Binding a nanobody to the flagellar protein FliT

This site on Paenibacillus FliT poses a problem of mixed chemistry. Its largely helical surface sets nonpolar side chains among acidic and basic ones, and covering the former risks stripping water from the latter.

Target sequence: MLSTRQILDEISVNYTCILRSPCFEVYEEYSEVINKLYSSLEQRSMTDEDKLKLKEIKNMHDEIMQALELEKKTLEKQIVAIEKKKNASNVYNKQASYLNDAFFVDIKN

Starting nanobody: QLQLVESGGGLVQAGGSMRLSCAASRNIKFYFMGWHRQAPGKQRELVAKIGHAPTDYADSVKGRFTISRDNTKNTVYLQMNSLKVEDTAVYYCAATDIDTEEEYWGQGTQVTVSS

Co-folded model of the target and the binder:
């Protein structure tokens, strides 16, 4: 039979592992196990000591979420940079097309 | 239904070492795993328990036994060093589902430590 403290300790261990290299890939690796641990926790009564441990766990969770938000922002910057490079290339190709058209107009004379 | 099969037991001289293995029929990622033992005329006792990492050892085995798991092989191990005659028992692999708390047990493997 699992105790409330065993479940809390296990969540804490899994979060500690994520915090060694907090990113989406690592978080996804642990998320299914962590979700099952939270599910097991829902029906249980908690002592005052258990509630202090849950506070520690919440702090780790918040730290992980902050790291994931930073990764999201980094990826968004990379996507914007790729789109700017692609759009600049399209403008250059369109300018080359206009120059070709002007050349043909000049030749007709 | 998770099935557990122990192996690696046998006869060993006191002071020797032995490694038990527990092969699981399914992915063990979502289970607490453990080893228990039962000596003749005694009640079954927890030897070691492991979640992501080891969580519990019986006082009588601390520093001598090490539980580990390899989820890629669906296997749990018990490394037993500095064996004593009192370690003689049938050793059982056990699993507890993290979500449902359902328990699964192997058939056991005999470990006999001779002086």
């Amino acid at each position: 039979m699992l105790s409330t403290r065993q479940i809390l300790d296990e969540i804490s261990v899994n979060y500690t592992c994520i915090l060694r290299s907090p990113c989406f890939e690592v978080y996804e690796e642990y998320s299914e196990v962590i979700n099952k641990l939270y599910s097991s926790l829902e029906q249980r009564s908690m002592t005052d000591e258990d509630k202090l441990k849950l506070k520690e766990i919440k702090n780790m969770h918040d730290e992980i979420m902050q790291a994931l938000e930073l990764e999201k922002k980094t990826l968004e910057k990379q996507i914007v940079a790729i789109e700017k490079k692609k759009n600049a290339s399209n403008v250059y190709n369109k300018q080359a097309s206009y120059l070709n058209d002007a050349f043909f107009v000049d030749i007709k004379n | 239904q998770l099935q557990l099969v122990e192996s690696g037991g046998g006869l060993v001289q006191a002071g020797g070492s032995m490694r038990l293995s527990c092969a699981a029929s399914r992915n063990i990622k979502f289970y607490f795993m453990g080893w228990h033992r039962q000596a003749p005329g005694k009640q079954r006792e927890l030897v070691a328990k492991i979640g992501h990492a080891p969580t519990d050892y019986a006082d009588s085995v601390k520093g001598r036994f090490t539980i580990s798991r390899d989820n890629t092989k669906n296997t749990v191990y018990l490394q037993m060093n500095s064996l004593k005659v009192e370690d003689t028992a049938v050793y059982y692999c056990a699993a507890t589902d993290i979500d449902t708390e359902e328990e699964y047990w192997g058939q056991g493997t005999q470990v006999t430590v001779s002086s």

Numbering is sequential along each chain. Initially, the binder's CDR1 lies by target E32, V33 and K36, CDR2 by E10 and V13, and CDR3 by L2, L37 and R44. Every structure and every effect on binding here is computed, not measured. Each mutant is made from and compared with the incumbent, the best design so far.

1. After H52T/T55K in CDR2, does the binder bind more or less avidly? Far less avidly, the prediction says. Binder H52 rests against target V13, C17 and Y30, and its backbone hydrogen-bonds to E10, which binder T55 only grazes. The mutant cannot be placed reliably. Threonine may cover too little of this patch, but neither mutation is tested alone.

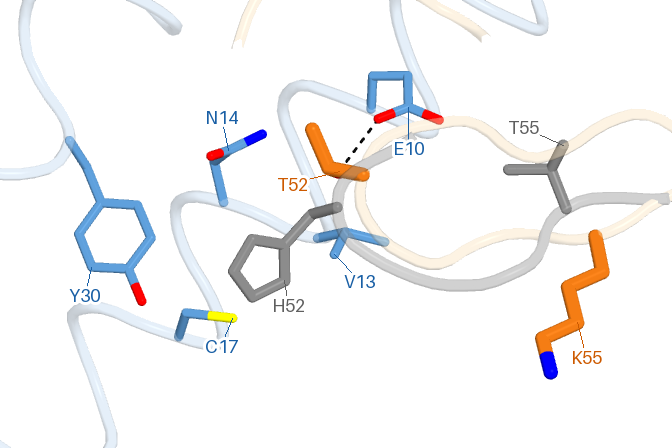
H52T/T55K near target E10, V13, C17 and Y30, with old side chains gray, new ones orange and target residues blue. Here and below, any dashes link polar atoms that lie close in one sampled model; a bond that most other predictions lack is treated as absent in the text.

2. Is binding gained or reduced with F30H/T96V? Predicted binding is greatly reduced. F30 in CDR1 lies against target E32, V33 and K36, while T96 in CDR3 touches target L2. No dependable arrangement emerges for the mutant, so the contacts cannot apportion the loss.

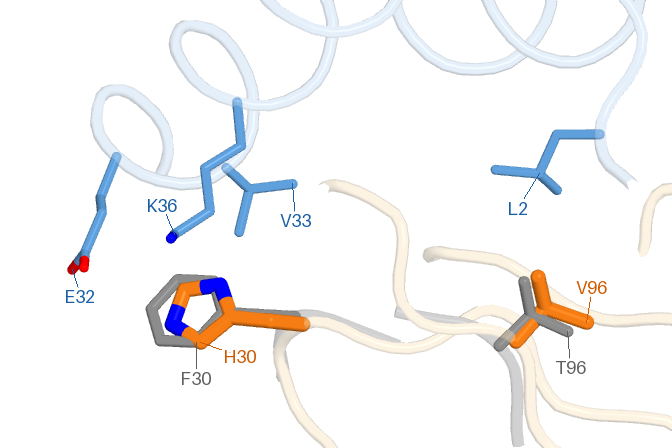
F30H/T96V with target L2, E32, V33 and K36.

3. Does F30N hurt binding? Yes, it is predicted to hurt badly. A small polar amide replaces the ring, and the binder's placement becomes uncertain. Asparagine is probably a poor partner for target V33 and the hydrocarbon stems of E32 and K36.

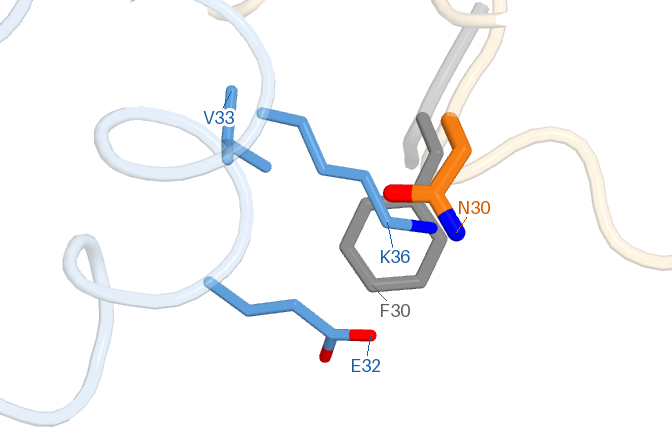
F30N with target E32, V33 and K36.

4. After F30H/Y31S, is binding more or less avid? Less avid, as modelled. Binder Y31, also in CDR1, makes no lasting target contact, and the mutant has no trustworthy placement. Histidine's polarity at position 30 may be responsible, though losing the tyrosine could also alter the loop.

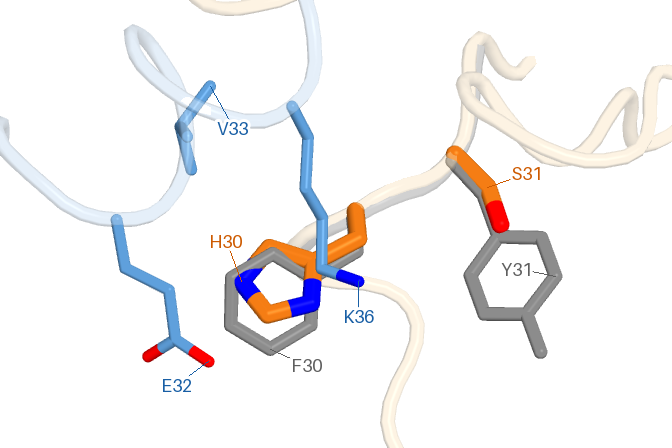
F30H/Y31S with target E32, V33 and K36.

5. Is binding gained or reduced with F30V? A gain is predicted, and this mutant becomes the incumbent. Valine meets target E32, V33 and K36 just as phenylalanine does. A compact nonpolar group apparently suffices, although the unchanged partners do not explain why it does better.

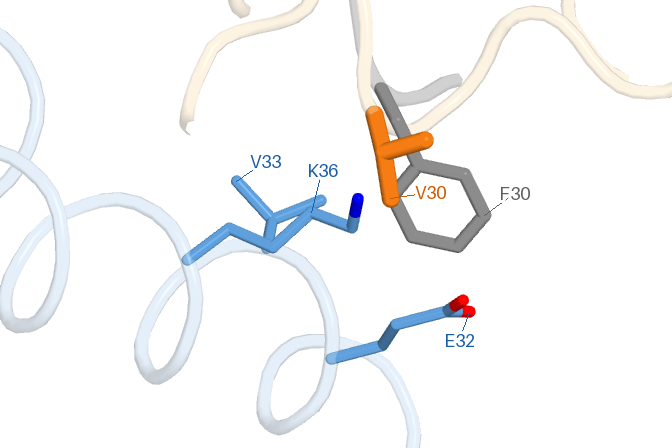
F30V with target E32, V33 and K36.

6. Does E101I in CDR3 hurt binding? Yes, computed binding falls sharply. Binder E101 touches target L2 and forms a salt bridge with R44. Isoleucine merely brushes target M1 and R44, and binder V30 loses contact with target V33. Leaving the arginine without its countercharge is a likely cost.

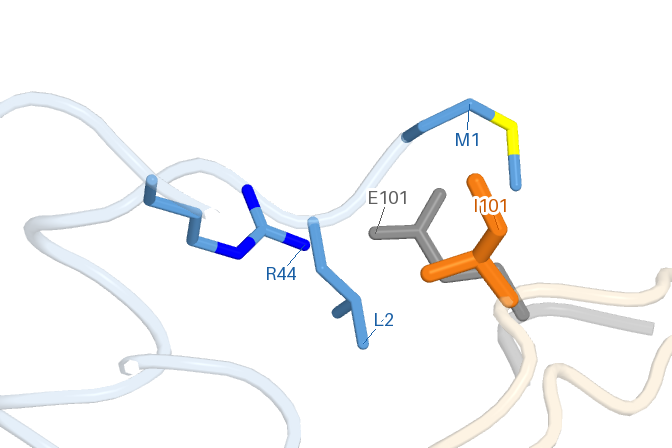
E101I with target M1, L2 and R44.

7. After E101W, does the binder hold on more or less avidly? Much less avidly, by prediction. Tryptophan offers ample surface for target L2 but no charge for R44, and the complex is no longer modelled with confidence. Bulk seems no substitute for the acid.

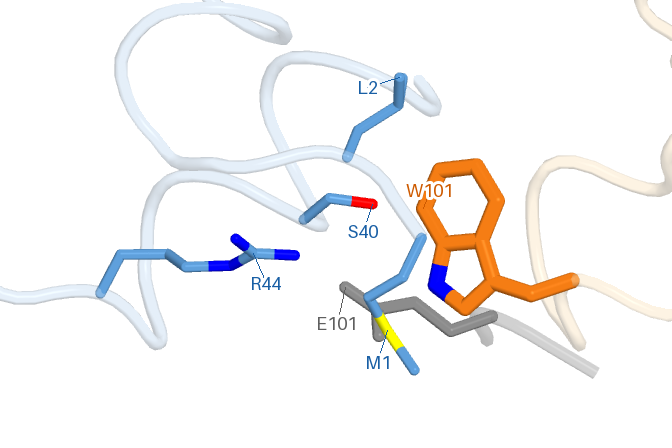
E101W with target M1, L2, S40 and R44.

8. Is binding gained or reduced with E101L? Reduced, in the calculation. Leucine keeps the contact with target L2 but gives up the bridge to R44, while binder D99 gains a bridge to target K36. The retained contact and new bridge may explain why leucine costs less than isoleucine.

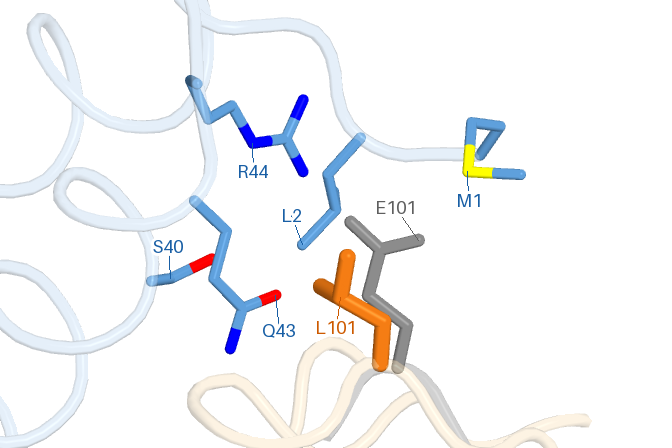
E101L with target M1, L2, S40, Q43 and R44.

9. Does D99E/E101D in CDR3 hurt binding? No, it is predicted to help, and both mutations join F30V in the incumbent. Binder D99 touches target K36 and hydrogen-bonds to S39. The longer E99 keeps both interactions, nestles against S39 and forms a salt bridge with K36. The shorter D101 retains target L2 and R44, adding contact with M1 and a hydrogen bond to the L2 backbone. Target V33 now meets binder I98 instead of V30, and binder E103 recovers its original hydrogen bond to the target M1 backbone. The same charges seem better positioned, though neither mutation can claim the gain alone.

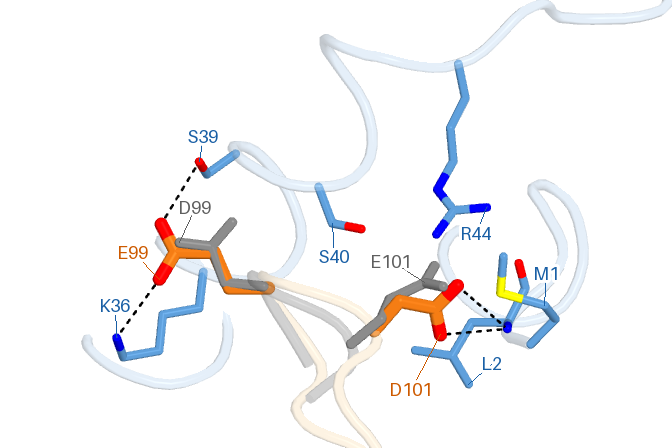
D99E/E101D with target M1, L2, K36, S39 and R44.

10. After V30D, is the target bound more or less avidly? Less avidly, the modelling suggests. Binder V30 touches target E32 and K36. Aspartate bridges to K36 but sits near the negative E32, and binder E99 loses its own bridge to K36. The apparent result is one ion pair traded for another, with repulsion added.

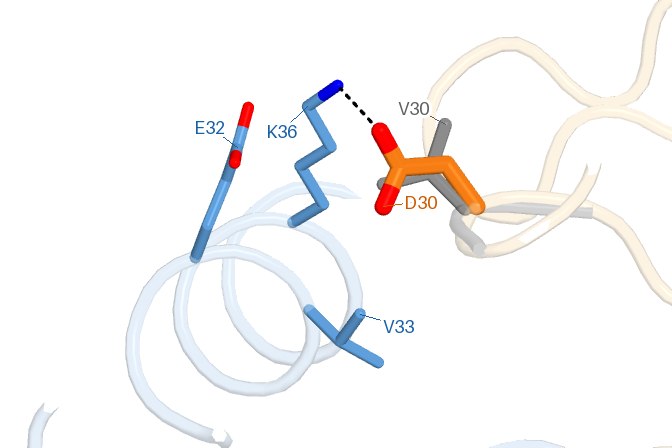
V30D with target E32, V33 and K36.

11. Is binding gained or reduced with V30F? Neither; predicted binding is about the same, and V30 stays. The ring adds target V33 to the contacts with E32 and K36, without evident benefit. Valine's earlier advantage may depend on the CDR3 sequence accompanying it.

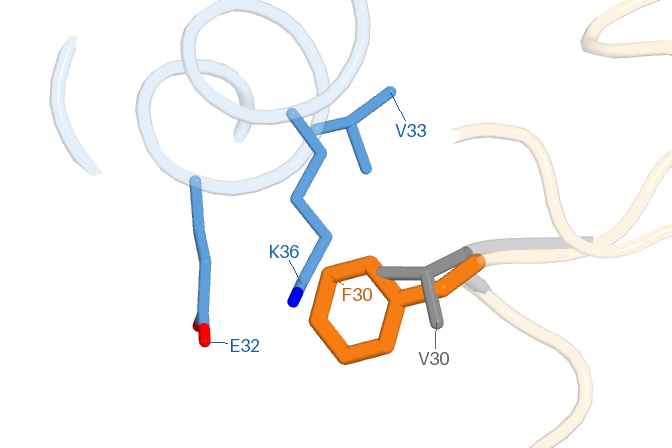
V30F with target E32, V33 and K36.

12. Does K29R in CDR1 hurt binding? Yes, weaker binding is expected. Both side chains lie against target V33, but only lysine hydrogen-bonds to the backbone of target E29. Arginine preserves the charge, so the shape and reach of the tip probably matter.

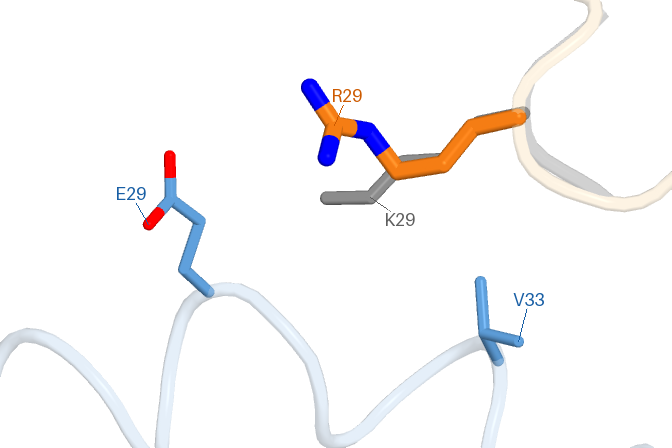
K29R with target E29 and V33.

13. After I98V/D101L in CDR3, is binding more or less avid? Far less avid, as computed. Valine keeps isoleucine's contacts with target K36 and L37 and its backbone hydrogen bond to S40, but misses V33. Leucine still touches target L2 but forfeits the M1 contact, the backbone bond and the R44 bridge. Binder E99 also loses its bond to target S39. The earlier E101L result implicates the missing acid, but valine's share is unknown.

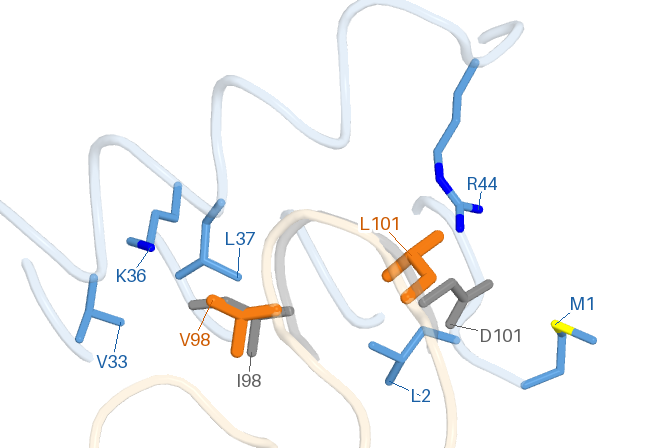
I98V/D101L with target M1, L2, V33, K36, L37 and R44.

14. Is binding gained or reduced with F32Y in CDR1? A large reduction is predicted. Either ring contacts target L2 and E10. Tyrosine adds a hydrogen bond to the target Q6 backbone, while binder D101 loses its packing against target L2. Accommodating the hydroxyl may disturb the neighboring fit, though the contacts hardly explain so large a loss.

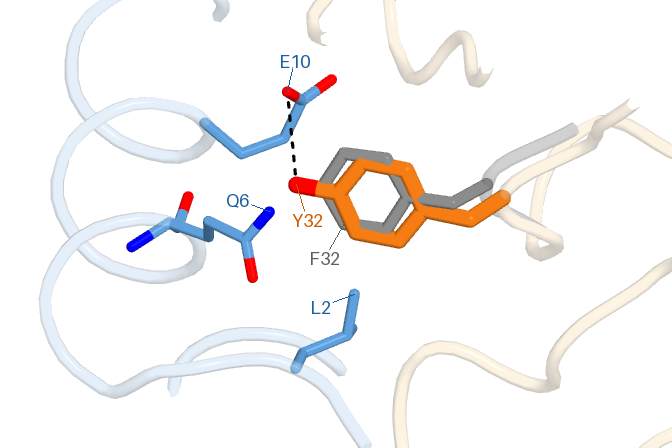
F32Y with target L2, Q6 and E10.

15. Does V30H/E99I hurt binding? Yes, modelled binding suffers severely, and the binder shifts. Position 30 moves from target E32 and K36 to Y30 and V33. I99 meets target E32 and V33 and bonds through its backbone to K36, but lacks glutamate's salt bridge and S39 bond. Binder K29 trades its former contacts for a bridge to target E29. Binder H52 gains a bond to target E10 but leaves C17, and binder T55 reaches target L2. These new contacts apparently fail to compensate, and the two mutations' effects cannot be separated.

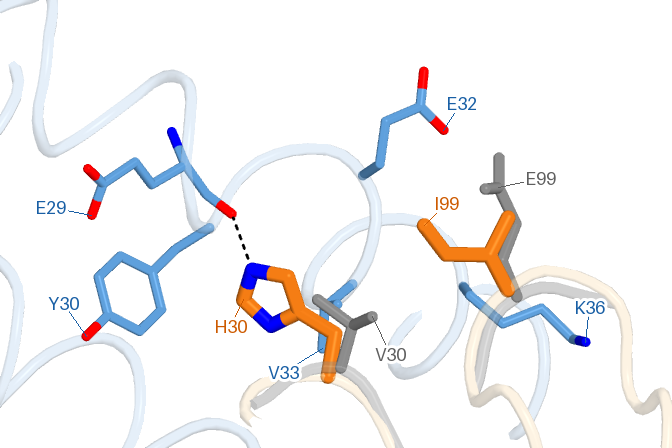
V30H/E99I with target E29, Y30, E32, V33 and K36, the old binder overlaid on the new pose.

16. After G51A/H52D in CDR2, does the binder bind more or less avidly? Far less avidly, according to the prediction. Binder G51 only skims target E10, while binder H52 covers target V13, C17 and Y30. The mutant's placement is unresolved. Aspartate may repel E10 and cover the patch poorly, or alanine may crowd the loop.

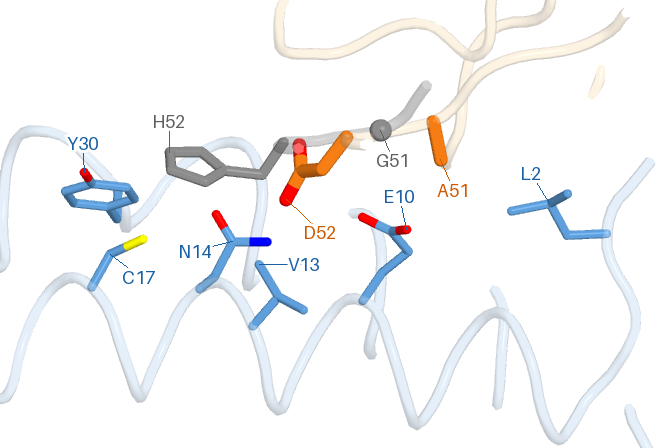
G51A/H52D with target E10, V13, C17 and Y30.

The best design carries F30V/D99E/E101D. It is predicted to bind far better than the starting nanobody, with moderate confidence in its interface.

Final sequence: QLQLVESGGGLVQAGGSMRLSCAASRNIKVYFMGWHRQAPGKQRELVAKIGHAPTDYADSVKGRFTISRDNTKNTVYLQMNSLKVEDTAVYYCAATDIETDEEYWGQGTQVTVSS

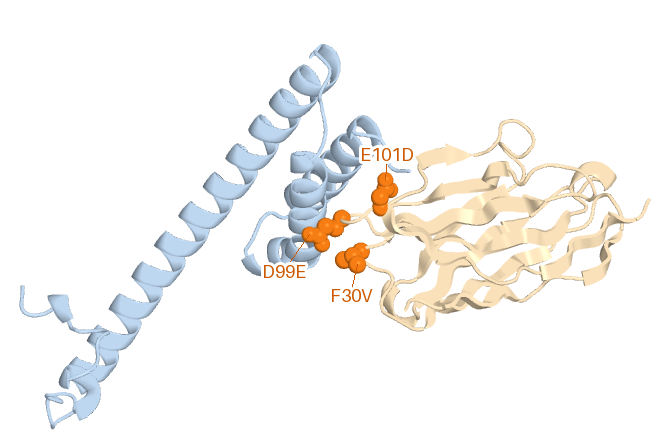
The final complex, with the target pale blue, the binder pale orange and the side chains changed by F30V/D99E/E101D as orange spheres.

The predictions favor an acidic CDR3, with E99 facing target K36 and S39, D101 facing target R44 and L2, and E103 bonding to the target M1 backbone. Beside these, binder I98 covers target V33 and L37, and binder T96 touches target L2. In CDR1 they favor lysine at 29, nonpolar valine or phenylalanine at 30, and phenylalanine at 32. H52 in CDR2 appears worth keeping, though it, like T96 and I98, is only changed alongside another residue.

They disfavor polar or acidic side chains at binder position 30 and hydrophobic replacements for the acid at 101. Even the conservative K29R and F32Y weaken predicted binding, so this site appears to need a precise fit as well as complementary charge.